How does a small protein grip a site that is part greasy helix and part exposed strand, with charged residues along its rim? Nonpolar surface needs covering, while any polar group taken out of water needs a new partner. Our target is a DUF6471 domain-containing protein from Alphaproteobacteria, possibly a single domain of it, and our design is an 87-residue minibinder.

Target sequence: MKGLLKAELKRRGVTYAQLVEKLDAIGVTETEPNIRNKLARGKFTAVFIVQVMTAIDAREIRIY

Starting design: EIIIPLDDPDGFFRLLELLGFEFDPEEDEAAELLYERLVSFIKDKNTRKDEEFREDFERFIEKAEKKGLKKMAEKFRKAYNKAYGNQ

Structures and outcomes alike are computed, so a model's prediction decides each verdict, with no assay behind it. Every round makes two substitutions in the current lead, initially the starting design, and is judged against it. Residues are the binder's unless marked as the target's.

Problem: What follows from F12L in the first helix and R37Y in the second?

Solution: Predicted binding is weaker. F12 rests on target V50, while R37 grazes target V50 and T54. A smaller leucine may cover the valine less well, but the variant has no reliable placement in which to check.

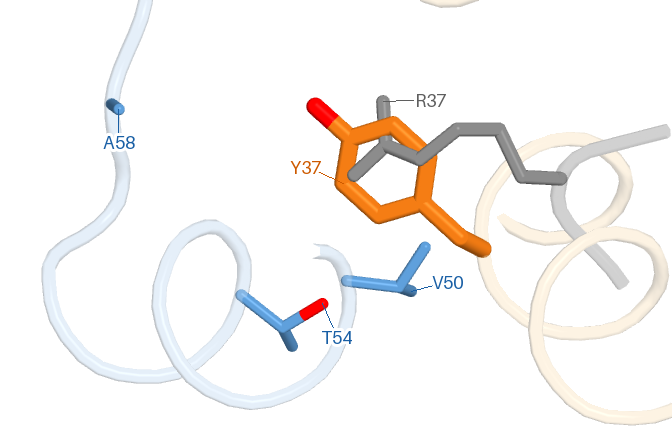
R37Y near target V50, T54 and A58, with old side chains gray, new ones orange and target residues blue in all close-ups. Only one of the repeated predictions is pictured each time, with dashes for its possible hydrogen bonds; the text counts only contacts that most of the models share.

Problem: What about E1G and E27Q, both in loops?

Solution: Computed binding goes down, and the new arrangement is uncertain. In the lead, E1 forms a salt bridge with target R62 and lies against target Y64. E27 hydrogen-bonds to target T45 and touches target V47. Glutamine can still hydrogen-bond but lacks the charge, which may matter here.

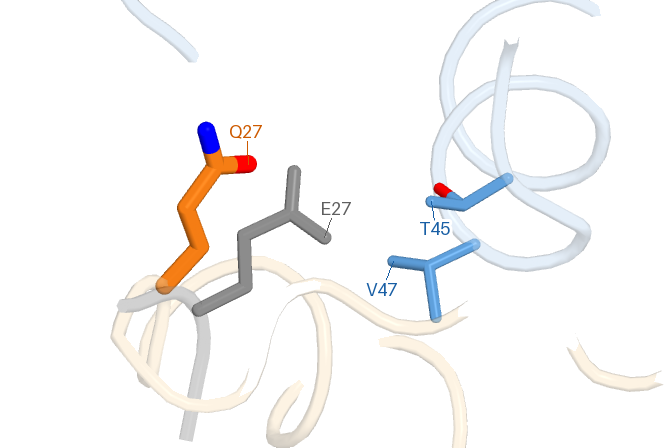
E27Q with target T45 and V47.

Problem: How do E1M and the loop substitution D7K fare?

Solution: They are predicted to be highly damaging, leaving no dependable complex. D7 only brushes target R59. Removing two negative charges and adding a positive one plausibly sits badly beside target R59 and R62.

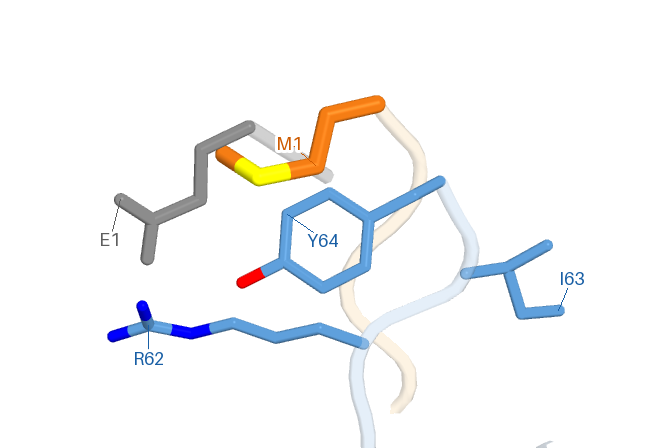
E1M with target R62, I63 and Y64.

Problem: Suppose we make L16F in the first helix and G20L just beyond it?

Solution: Predicted binding is much weaker. L16 nestles against target A46 and I49, and G20 skims target F44. Either larger residue might crowd this patch, though no trustworthy structure emerges to show it.

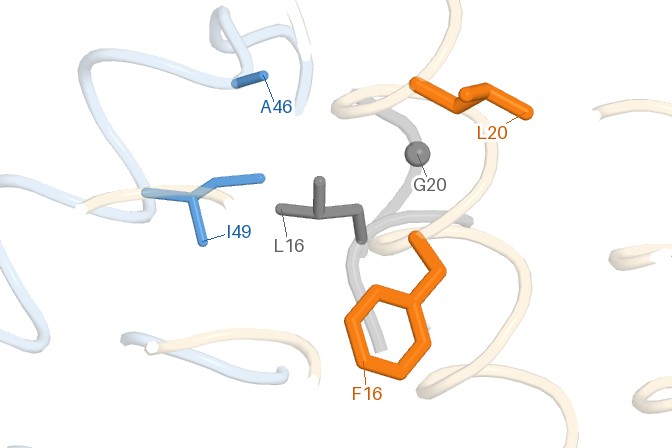
L16F and G20L, with target A46 and I49.

Problem: What happens with L16A and E27I?

Solution: The pair is predicted to be strongly deleterious, and the binder's position is unresolved. Alanine offers less surface to target A46 and I49, and isoleucine's side chain cannot hydrogen-bond to target T45. Either change could be responsible.

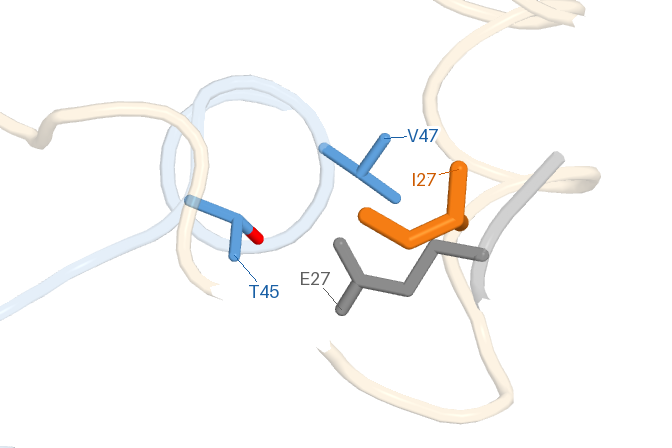
E27I laid onto the earlier design's pose, with target T45 and V47.

Problem: And L16I with the loop substitution D24S?

Solution: The variant is predicted to bind more weakly, without a settled orientation. D24 scarcely reaches target T45. Isoleucine matches leucine's size but branches nearer the backbone, so shape may count against target A46 and I49, although D24S could also contribute.

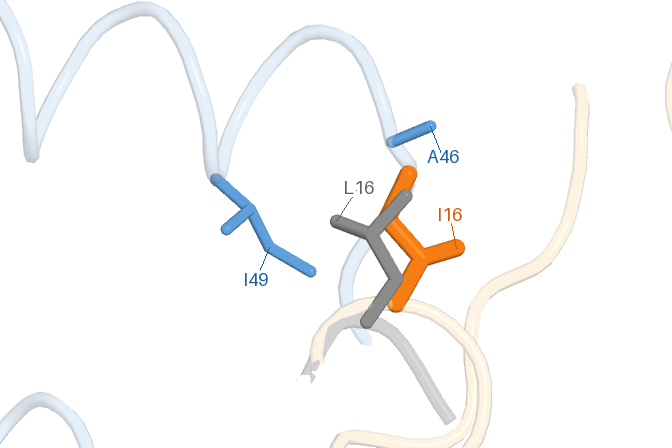
L16I with target A46 and I49.

Problem: What do F60Y in the fourth helix and Y84F in the fifth do?

Solution: They are predicted to be advantageous and enter the current lead. Y60 touches target A46 as F60 does, and position 84 has no lasting target contact either way. Elsewhere, E22 settles against target K43, F44 and T45, while L16, L19 and F21 lose contact with target I49, L4 and A46, respectively. The interface shifts, but these contacts do not clearly explain the gain.

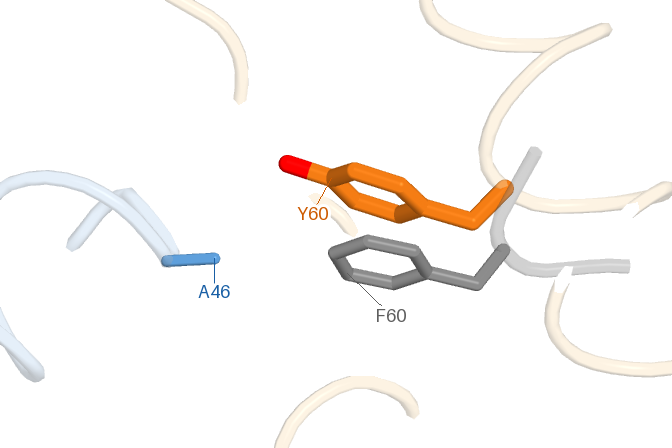
F60Y with target A46.

Problem: Where do I2N in the strand and K67A in the fourth helix take us?

Solution: Computed binding falls sharply. N2 keeps the backbone hydrogen bond to target I63, and neither residue at 67 steadily meets the target. I3 slips off target R62 while other contacts form. Little here accounts for so large an effect.

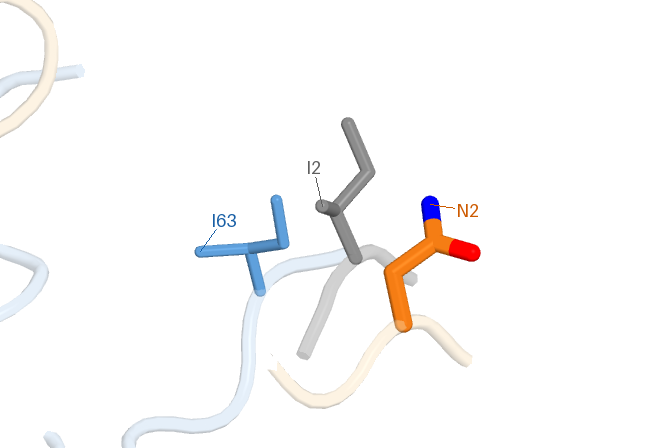
I2N with target I63.

Problem: What of E1L together with L19E in the first helix?

Solution: This is predicted to be severely damaging, and no credible complex results. L19 sits among target M1, F44 and I49, where a carboxylate would probably pay heavily for leaving water. E1L also removes the charge that pairs with target R62.

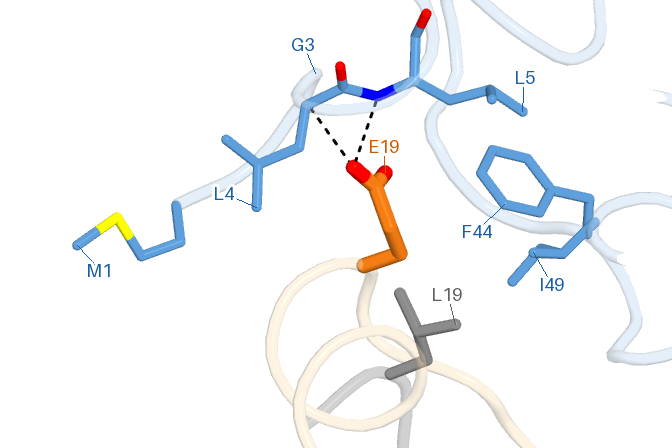
L19E with target M1, G3, L4, L5, F44 and I49.

Problem: What changes with E1S and the strand substitution P5D?

Solution: Predicted binding is stronger, and both are carried forward. S1 lies against target R62, without the salt bridge or the contact with target Y64, so that bridge appears dispensable. D5, like the proline, only grazes target R59 and E60. Its negative charge may suit the nearby arginine, but neither substitution can take sole credit.

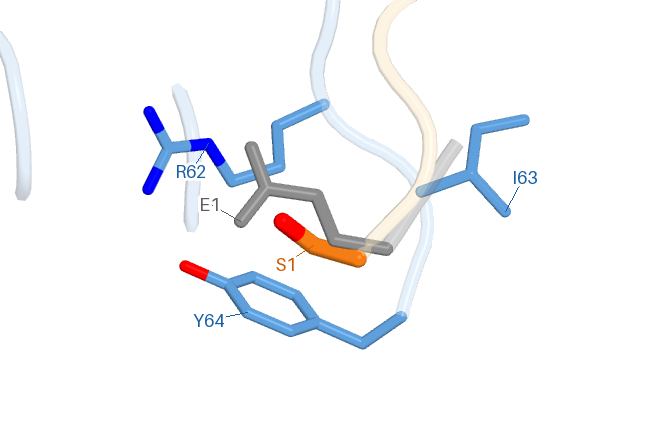
E1S with target R62, I63 and Y64.

Problem: How about E22Q in a loop and M72S in the fifth helix?

Solution: Together they are predicted to be deleterious. E22 touches target K43, F44 and T45, whereas Q22 retains only F44, with a backbone hydrogen bond to it. S72 gives up methionine's faint contact with target V47, and L34 also leaves that valine. Lost charge near the target lysine, or poorer internal packing, could outweigh the contacts gained elsewhere.

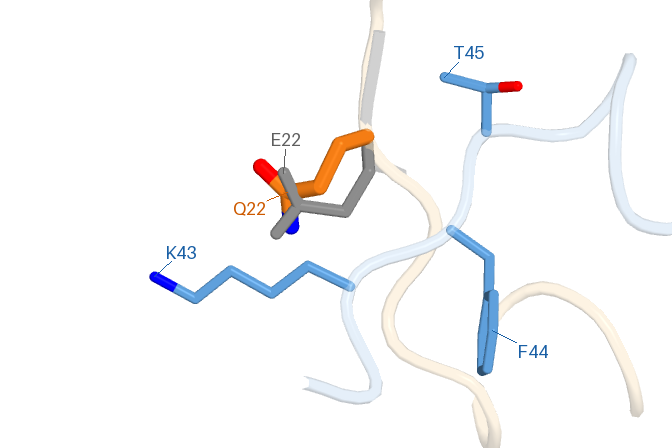
E22Q with target K43, F44 and T45.

Problem: What comes of L18F and L19N, neighbors in the first helix?

Solution: The design is predicted to bind far more weakly, with no reliable placement. L18 just reaches target M1 and I63. As with glutamate, a polar residue at 19 seems ill suited to target M1, F44 and I49, though L18F may share the blame.

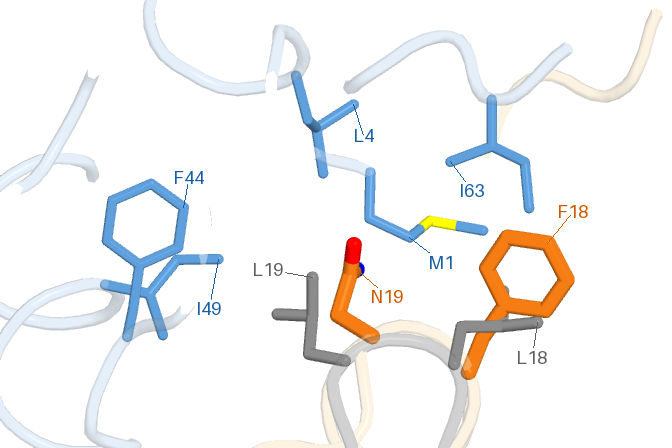
L19N and L18F with target M1, L4, F44, I49 and I63.

Problem: What is the effect of A30K in a loop and Y60I?

Solution: Computed binding goes up, making this the current lead. A30's backbone hydrogen bond to target Q51 gives way to K30's light touch on target V47 and Q51, and I60 leaves target A46. Meanwhile L6, L15 and L16 gain contacts with target A58, M53 and I49, respectively, as L19 and E22 shed some. Better seating of these leucines may be the benefit.

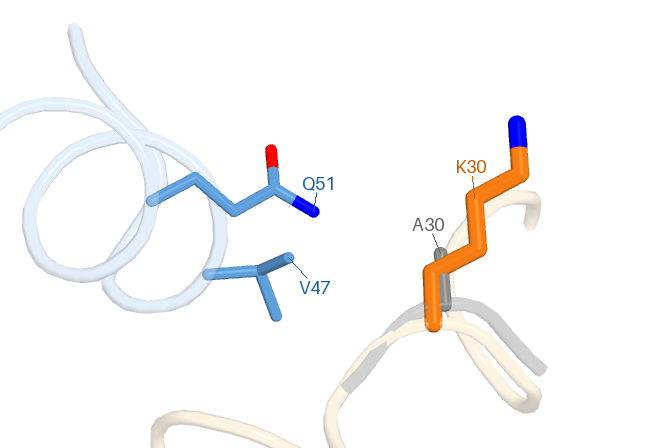
A30K with target V47 and Q51.

Problem: What does I2N do alongside the loop substitution E26A?

Solution: The pair is predicted to be neutral, and the lead stays. N2 holds its backbone bond to target I63 and also rests against it, while position 26 stays clear of the target. S1 loses the contacts it now has with target R62 and Y64. This casts suspicion on K67A for the earlier drop, although the backgrounds differ.

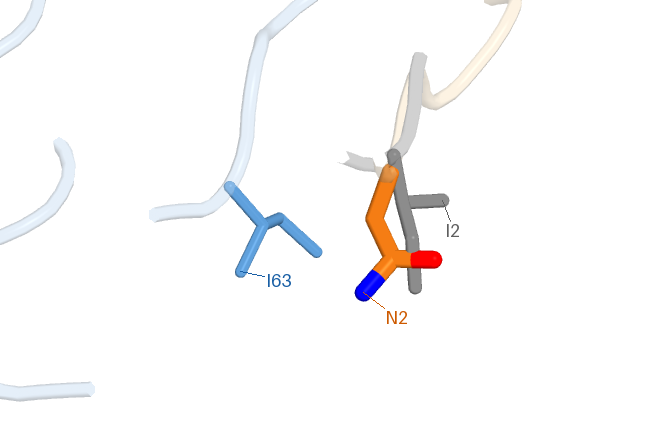
I2N with target I63.

Problem: Suppose we try E27M with L33K in the second helix?

Solution: Predicted binding is far weaker, and the geometry is uncertain. Methionine cannot reproduce glutamate's hydrogen bond to target T45, and lysine brings charge to where L33 covers target Q51 and T54. Both are plausible costs.

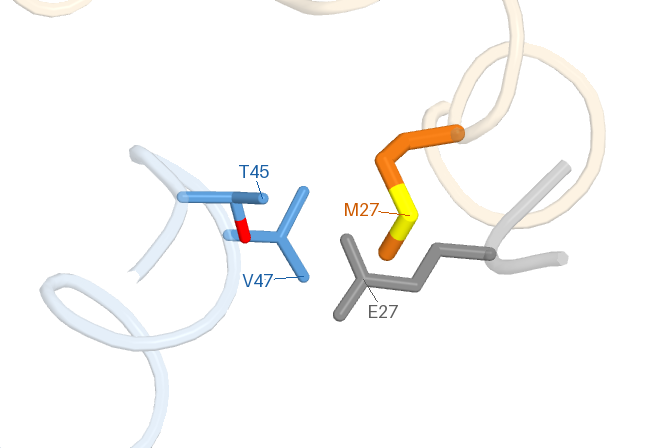
E27M with target T45 and V47.

Problem: What should we expect from E22D and R37Q?

Solution: They are predicted to be very damaging, with no dependable structure. E22 bonds through its backbone to target F44 and A46, and R37 skims target V50. Aspartate keeps the charge, so its shorter side chain may unsettle the loop, or R37 may matter beyond its slight contact.

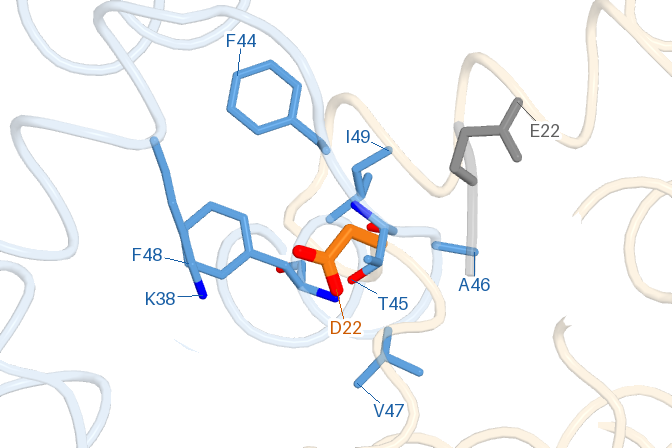
E22D laid onto the earlier design's pose, with target K38, F44, T45, A46, V47, F48 and I49.

Problem: How does the design respond to D5F and L33F?

Solution: Computed binding drops steeply. F33 keeps target Q51 and T54 and adds target I26 and V28. F5 lies on target E60, where D5 grazes target R59, and S1 loses its hydrogen bond to target R62. Extra contact is no guarantee of fit: the rings may be too bulky, or D5's charge may be missed.

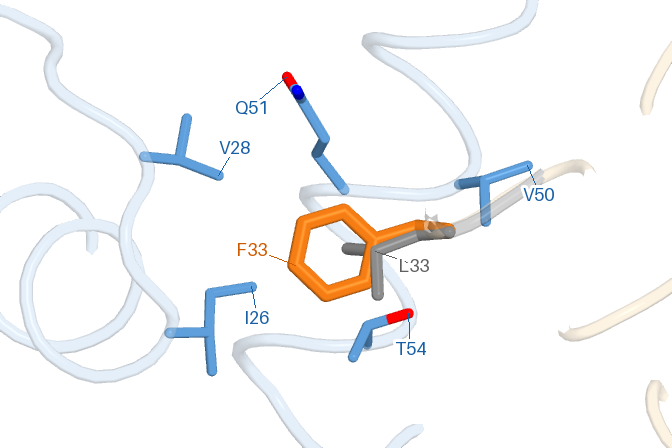
L33F with target I26, V28, V50, Q51 and T54.

Problem: What about I3S in the strand with E27K?

Solution: The combination is predicted to be strongly deleterious, and its placement is unclear. I3 spans target E60 and R62, and serine is both smaller and less inclined to form strands. E27K reverses the charge beside target T45, which may add to the cost.

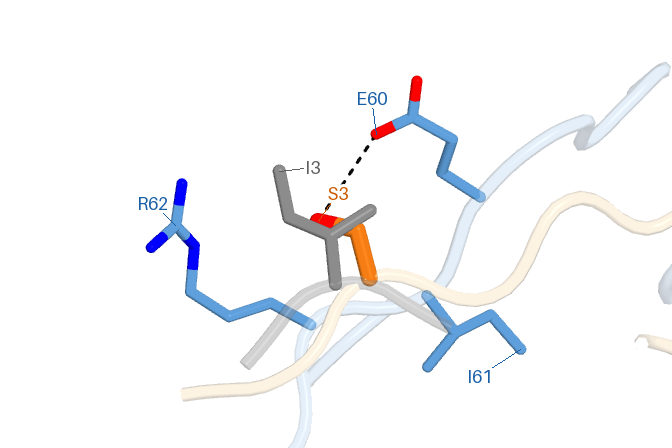
I3S with target E60, I61 and R62.

Problem: What results from I4L in the strand and L19F?

Solution: The variant is predicted to bind much more weakly. Position 4 still bonds to target I61's backbone and touches target I63, and F19 meets target L4, F44 and I49 just as L19 does. However, L6, L16 and F21 lose target A58, I49 and A46, respectively, while F23 gains target V47. Altered side-chain shapes may be nudging their neighbors out of place.

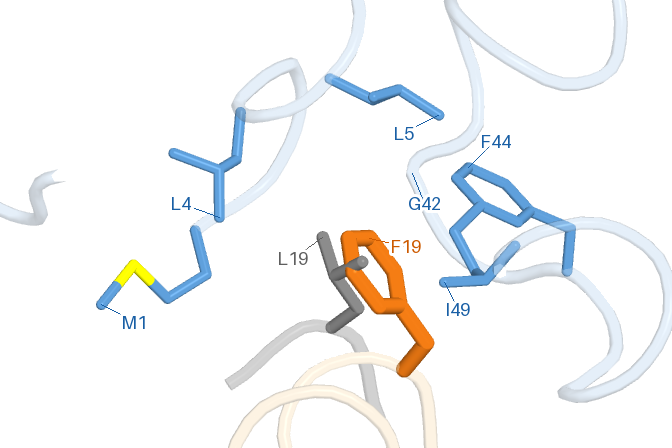
L19F with target M1, L4, L5, G42, F44 and I49.

The best design overall comes from round 13. It carries E1S, P5D, A30K, F60I and Y84F, has a confidently modelled interface, and is predicted to bind far more tightly than the start.

Final design: SIIIDLDDPDGFFRLLELLGFEFDPEEDEKAELLYERLVSFIKDKNTRKDEEFREDFERIIEKAEKKGLKKMAEKFRKAYNKAFGNQ

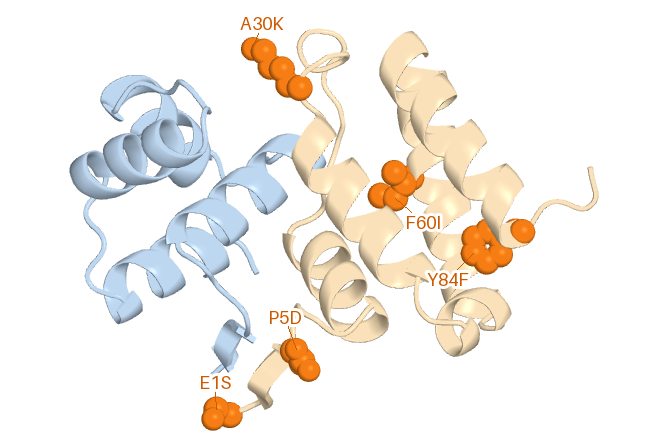
The final complex, with the target pale blue, the binder pale orange and side chains that differ from the start as orange spheres.

So what does this target want? The predictions favor a binder whose backbone at 2, 4 and 6 pairs with target I63, I61 and R59, with isoleucines at 3 and 4. They favor nonpolar cover from L6, F12, L15, L16 and L19 over target F44, A46, I49, V50 and M53, with L33 against target Q51 and T54. Polar anchoring comes from E22's backbone at target F44 and A46, and from E27's hydrogen bond to target T45. Serine serves at position 1, and asparagine seems tolerated at 2.

The modelled results argue against polar residues at 19, extra bulk at 16, 19 or 33, and replacing L16, E22 or E27 even with close relatives. Because the substitutions all come in pairs, each of these preferences remains an inference.